Researcher: The target is a Cyanovirin-N domain-containing protein from Pleosporaceae.

Target sequence: MYFTSTLVAFLGLSSGALGYKFTAFSGRDCTGDAKDVNVWDNTCRDQNIPATQSFRILNLGGNLQKADFYDVGNCVGSARKIWWAGGRENAFQVGKCITLGYSARAFGSRSG

Starting minibinder: MRFSFAFKRNGRVYAYDRDDRESYLVPPGRLLVVSADGDRYYVIRNNRIELYSRREVERLLAQ

Modeller: All structures and outcomes here are computed predictions, not measurements.

Researcher: The binder's Asp17, in strand 2, hydrogen-bonds to target Trp40. Does the D17Y mutant bind more tightly than its parent, the starting design?

Modeller: No, about as tightly in the prediction, so the parent stays. Tyr17 rests against Trp40, while the pose shifts and contacts with target Leu13 are lost. Aromatic packing may roughly offset the losses.

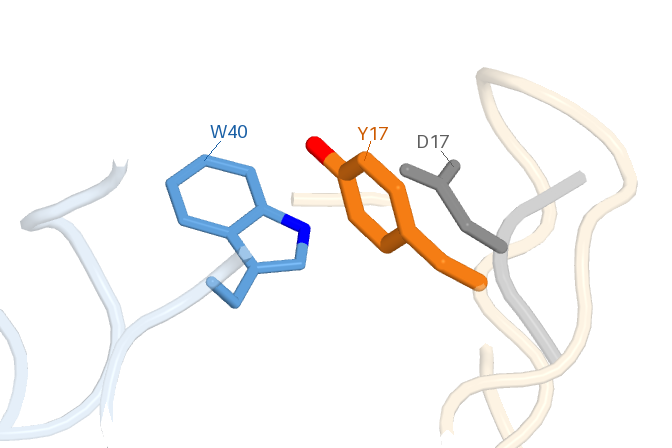
D17Y beside target Trp40, with the old side chain gray, the new one orange and target residues blue. Here and below, any dashes link polar atoms that lie close in one sampled model; the text goes by what most predictions agree on, which may be fewer bonds.

Researcher: Binder Arg54, in the helix, has no steady target contact. What would you expect from R54A?

Modeller: Expect roughly unchanged binding; the substitution is not kept. The pose shifts, but Ala54 has no steady partner either, so there is probably little to lose here in this parent.

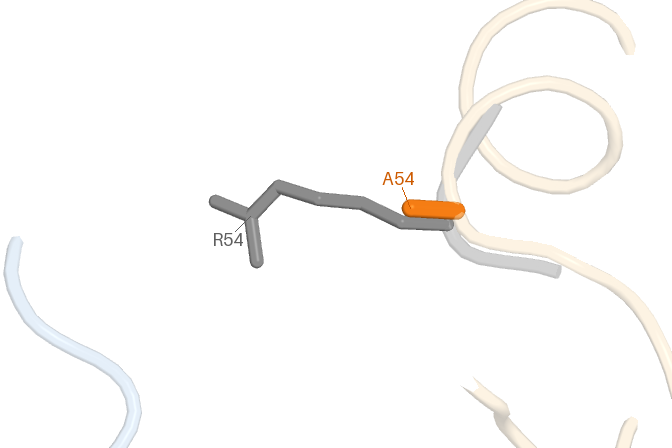
R54A, with the old binder laid onto the new pose.

Researcher: Binder loop residue Arg30 lies against target Asn42 and the similarly charged Arg110. Does R30Q hurt binding?

Modeller: No, predicted binding is essentially unchanged, and Arg30 stays. Glutamine keeps only the Asn42 contact. Relief from repulsion may balance the lost packing against Arg110.

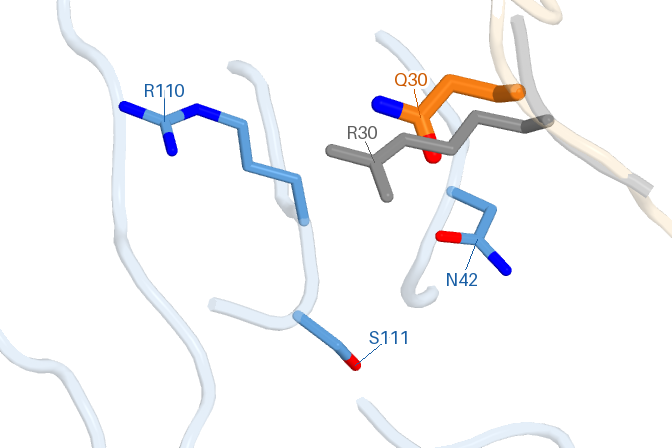
R30Q with target Asn42, Arg110 and Ser111.

Researcher: Binder Glu22, in strand 3, forms salt bridges with target Lys35 and Arg45. Is E22H better, worse or equivalent?

Modeller: Equivalent in the model, so the parent stands. His22 still lies against Arg45 and hydrogen-bonds to it and to target Asn48, perhaps compensating for the salt bridges. Binder Tyr14 loses its hydrogen bonds at no evident net cost.

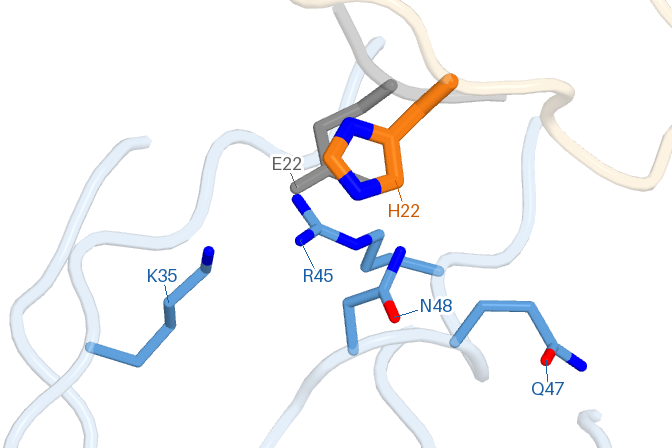
E22H with target Lys35, Arg45, Gln47 and Asn48.

Researcher: Next along that strand, Ser23 just grazes target Arg45. What does S23T do to binding?

Modeller: It strengthens predicted binding, and this mutant becomes the parent. Thr23 also only grazes Arg45. Elsewhere, binder Tyr41 meets target Phe10, and binder Tyr14 loses its hydrogen bonds. The local contacts don't explain the gain, though threonine's branched side chain may steady the strand.

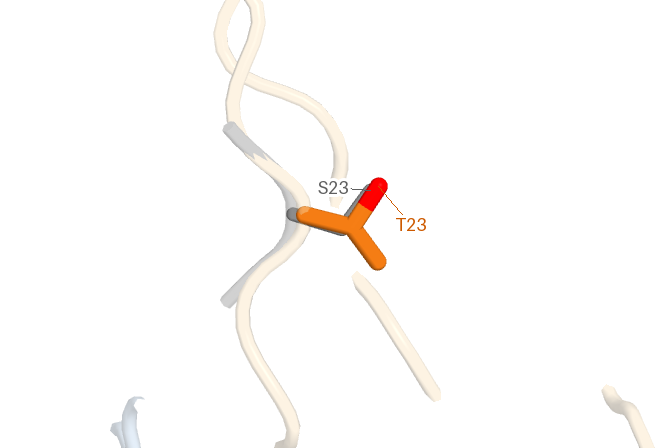
The S23T substitution in the binder.

Researcher: Binder Val34 and Ser35, in strand 4, have no steady target contacts. Which binds more tightly, the mutant with V34F and S35P or the parent?

Modeller: The mutant, by prediction, and both substitutions carry forward. In a shifted pose, Phe34 brushes target Ala9 and Pro35 sits against target Phe10. Binder Arg9 and Tyr14 regain hydrogen bonds to target Gln47 and Asp46, respectively. Nonpolar rings plausibly suit the target's greasy N-terminal stretch, but neither substitution can be credited alone.

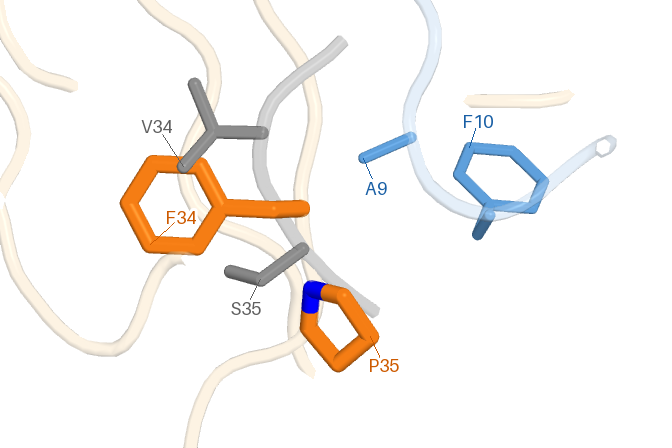
V34F and S35P with target Ala9 and Phe10.

Researcher: Binder Leu32, also in strand 4, touches target Leu7. Does the L32P mutant bind more tightly than the parent?

Modeller: No, less tightly in the model, so Leu32 stays. Pro32 only skims target Asp41, Asn42 and Thr43 as the binder shifts, and binder Arg9 loses its bond to target Gln47. Proline lacks a backbone amide hydrogen and may distort the strand, besides giving up the leucine contact.

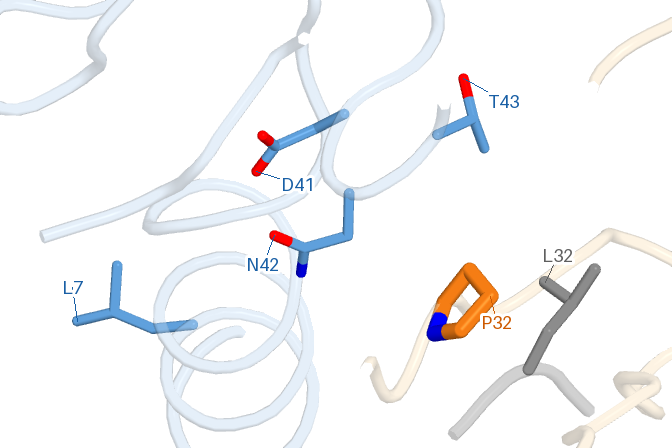
L32P with target Leu7, Asp41, Asn42 and Thr43.

Researcher: In the binder's opening loop, Met1 touches target Leu7 and Trp40, and Phe3 also meets Trp40. What would you expect from M1F with F3L?

Modeller: Expect weaker binding, most likely; the pair is dropped. Leu3 still reaches Trp40, but Phe1 has no steady partner, and the shifted binder loses contacts with target Asp46 and Gln47. Flexible methionine may fit better than a rigid ring, though the two substitutions' effects cannot be separated.

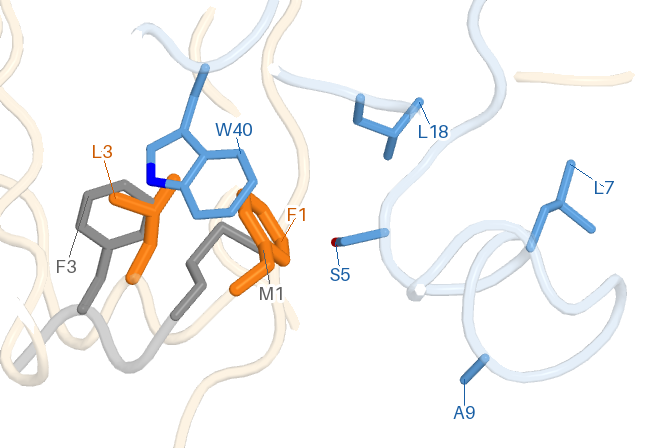
M1F and F3L with target residues including Leu7 and Trp40.

Researcher: Binder Asp20, in a loop, makes only glancing contact with target Asn38. Does D20H hurt binding?

Modeller: Yes, it hurts predicted binding, and the parent stays. His20 settles against target Asn38 and Trp40, but the pose moves, and binder Arg9 and Tyr14 lose their bonds to target Gln47 and Asp46. The new packing may draw the binder away from that polar patch.

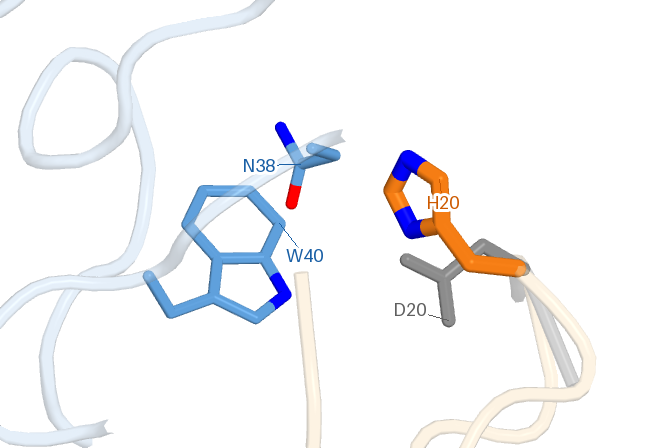
D20H with target Asn38 and Trp40.

Researcher: Back to strand 4, where binder Leu32 touches target Leu7. Is L32Y better, worse or equivalent?

Modeller: Far worse in the prediction, so it is discarded. Tyr32 hydrogen-bonds to the backbone of target Asn42 in a shifted pose. Both proline and tyrosine give up Leu7, suggesting that an aliphatic side chain suits this position.

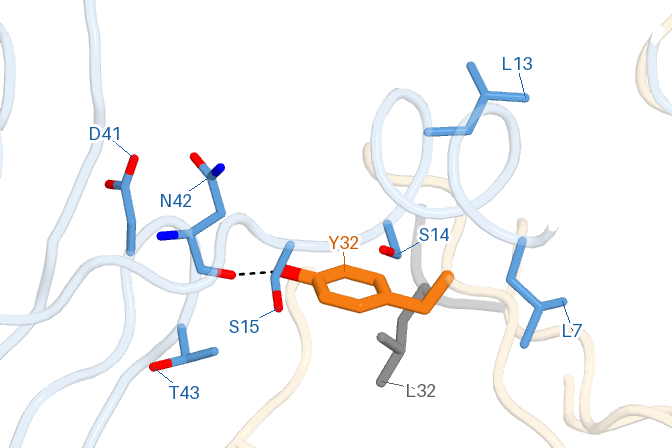
L32Y with target residues including Leu7, Leu13 and Asn42.

Researcher: Binder Leu25, in strand 3, lies against target Cys44, and their backbones share a hydrogen bond. What does L25M do?

Modeller: Nothing notable; modelled binding holds steady, and Leu25 remains. Methionine preserves both interactions, probably because it is similarly nonpolar and the hydrogen bond needs no particular side chain.

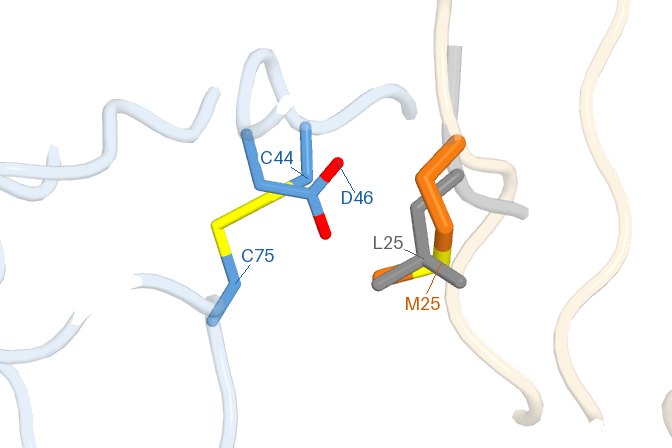
L25M with target Cys44, Asp46 and Cys75.

Researcher: Leu61, in the binder's helix, contacts target Val8 and Phe10. Compare L61H with the parent: which binds more tightly?

Modeller: The L61H mutant is predicted to, and becomes the parent. His61 hydrogen-bonds to the backbone of target Leu13. The pose shifts, bringing binder Pro27, Arg30 and Val33 against target Cys44, Arg110 and Ser14, respectively. A directional bond that leucine's side chain cannot make may help position this target loop.

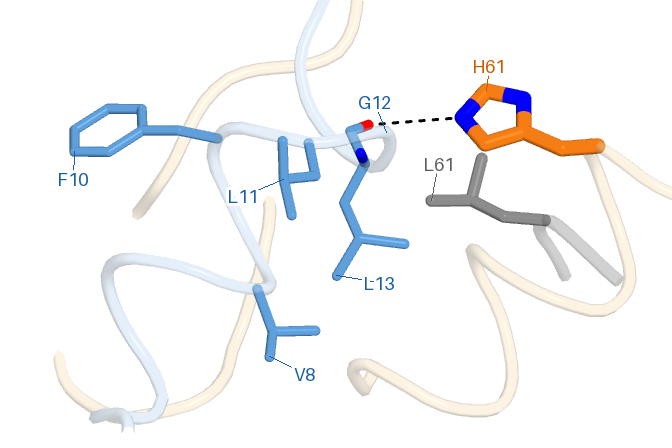
L61H with target Val8, Phe10, Leu11, Gly12 and Leu13.

Researcher: Binder Phe34, in strand 4, now only brushes target Ser14. Does the F34Q mutant bind more tightly than the parent?

Modeller: No, far less tightly by prediction, so Phe34 stays. Gln34 meets target Phe10, as do binder Phe3 and Ser4, but the rearrangement costs binder Met1 its contacts with target Ala17 and Trp40, and binder Arg9 its bond to target Gln47. The phenylalanine may support the binder's shape more than it grips the target.

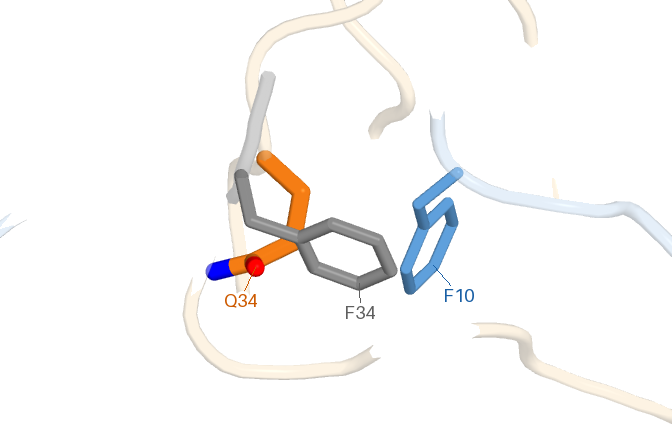
F34Q with target Phe10, the old binder laid onto the new pose.

Researcher: In this parent, the binder's helical Arg54 rests against target Leu13. What would you expect from R54P?

Modeller: Expect weaker binding, probably; the parent is kept. Pro54 has no steady target contact, and as the pose shifts, binder Val33 loses its contact with target Ser14 and its backbone bond to target Ser15. Proline lacks arginine's reach and may also disturb the helix.

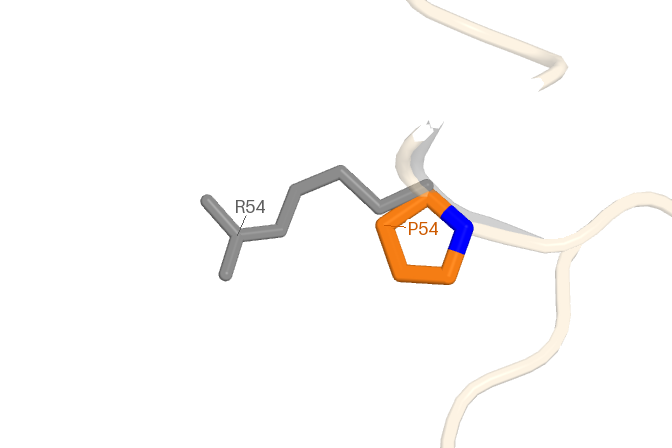
R54P, with the old binder laid onto the new pose.

Researcher: Binder Tyr14, in strand 2, lies against target Asp46 and Gln47 and hydrogen-bonds to both. Does Y14A hurt binding?

Modeller: Yes, predicted binding suffers greatly, so Tyr14 stays. The model cannot place the mutant reliably, leaving its contacts unknown. Since earlier mutants tolerate losing this tyrosine's hydrogen bonds, the ring's bulk may be what matters most.

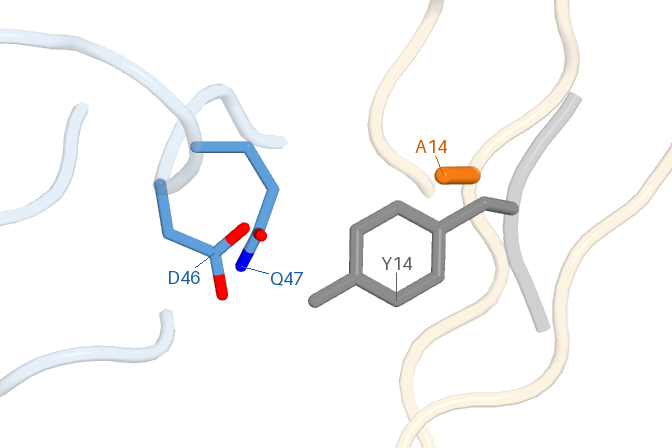
Y14A laid onto the parent's pose, with target Asp46 and Gln47.

Researcher: Binder loop residue Asp20 still only grazes target Asn38. Is D20I better, worse or equivalent?

Modeller: Far worse in the model, and it is not kept. Ile20 finds no steady partner, and the shifted binder loses bonds to target Asp46 and Gln47, as with histidine. Aspartate may maintain a loop shape that aligns the neighbouring strands.

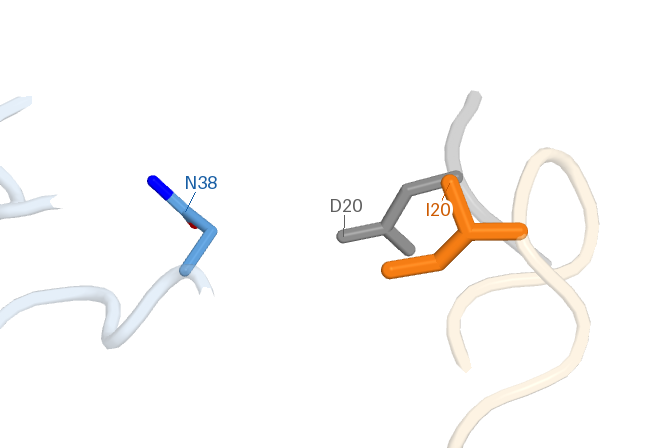
D20I with target Asn38.

Researcher: Returning to helical Arg54 and its contact with target Leu13, what does R54L do to binding?

Modeller: It weakens predicted binding, so Arg54 stays. Leu54 makes no steady contact, and binder Val33 again loses target Ser14 and Ser15. Leucine suits helices, so lost reach is a likelier shared explanation than helix damage. Alanine's neutral result comes from a parent without the Arg54 contact.

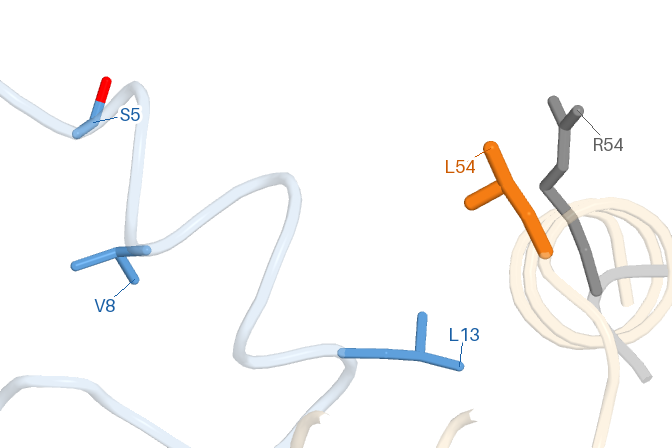
R54L with target Ser5, Val8 and Leu13.

Researcher: Which design is best overall?

Modeller: The one carrying S23T, V34F, S35P and L61H. It is predicted to bind far better than the start, with a confidently modelled interface.

Final sequence: MRFSFAFKRNGRVYAYDRDDRETYLVPPGRLLVFPADGDRYYVIRNNRIELYSRREVERLHAQ

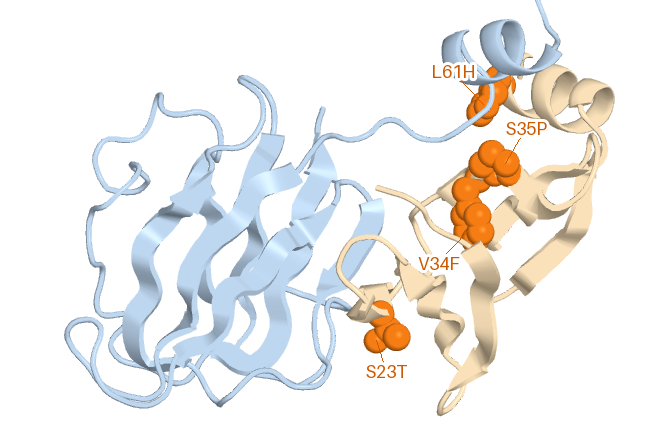
The final complex, target pale blue and binder pale orange, with side chains that differ from the start as orange spheres.

Researcher: What does this target want from a binder?

Modeller: The predictions favor nonpolar and aromatic groups around target Trp40, supplied by binder Met1, Phe3 and Tyr24, and leucine or methionine at binder position 25, whose backbone pairs with target Cys44. They favor binder Tyr14 against target Asp46 and Gln47, with binder Arg9 also bonding to Gln47. Binder position 22 accepts glutamate or histidine beside target Arg45.

Along the target's Leu13 to Ser15 loop, they favor the binder's long Arg54, hydrogen-bonding His61 and backbone pairing through Val33. The binder also fares best in the model with branched Thr23, small polar Asp20, aliphatic Leu32 and aromatic Phe34 alongside Pro35, despite their sparse final contacts.

The predictions disfavor removing the rings at binder positions 14 and 34, shortening Arg54 once it reaches the target, bulkier residues at 20, proline or tyrosine at 32, and M1F with F3L. A new local contact often fails to pay when the binder loses its hold elsewhere.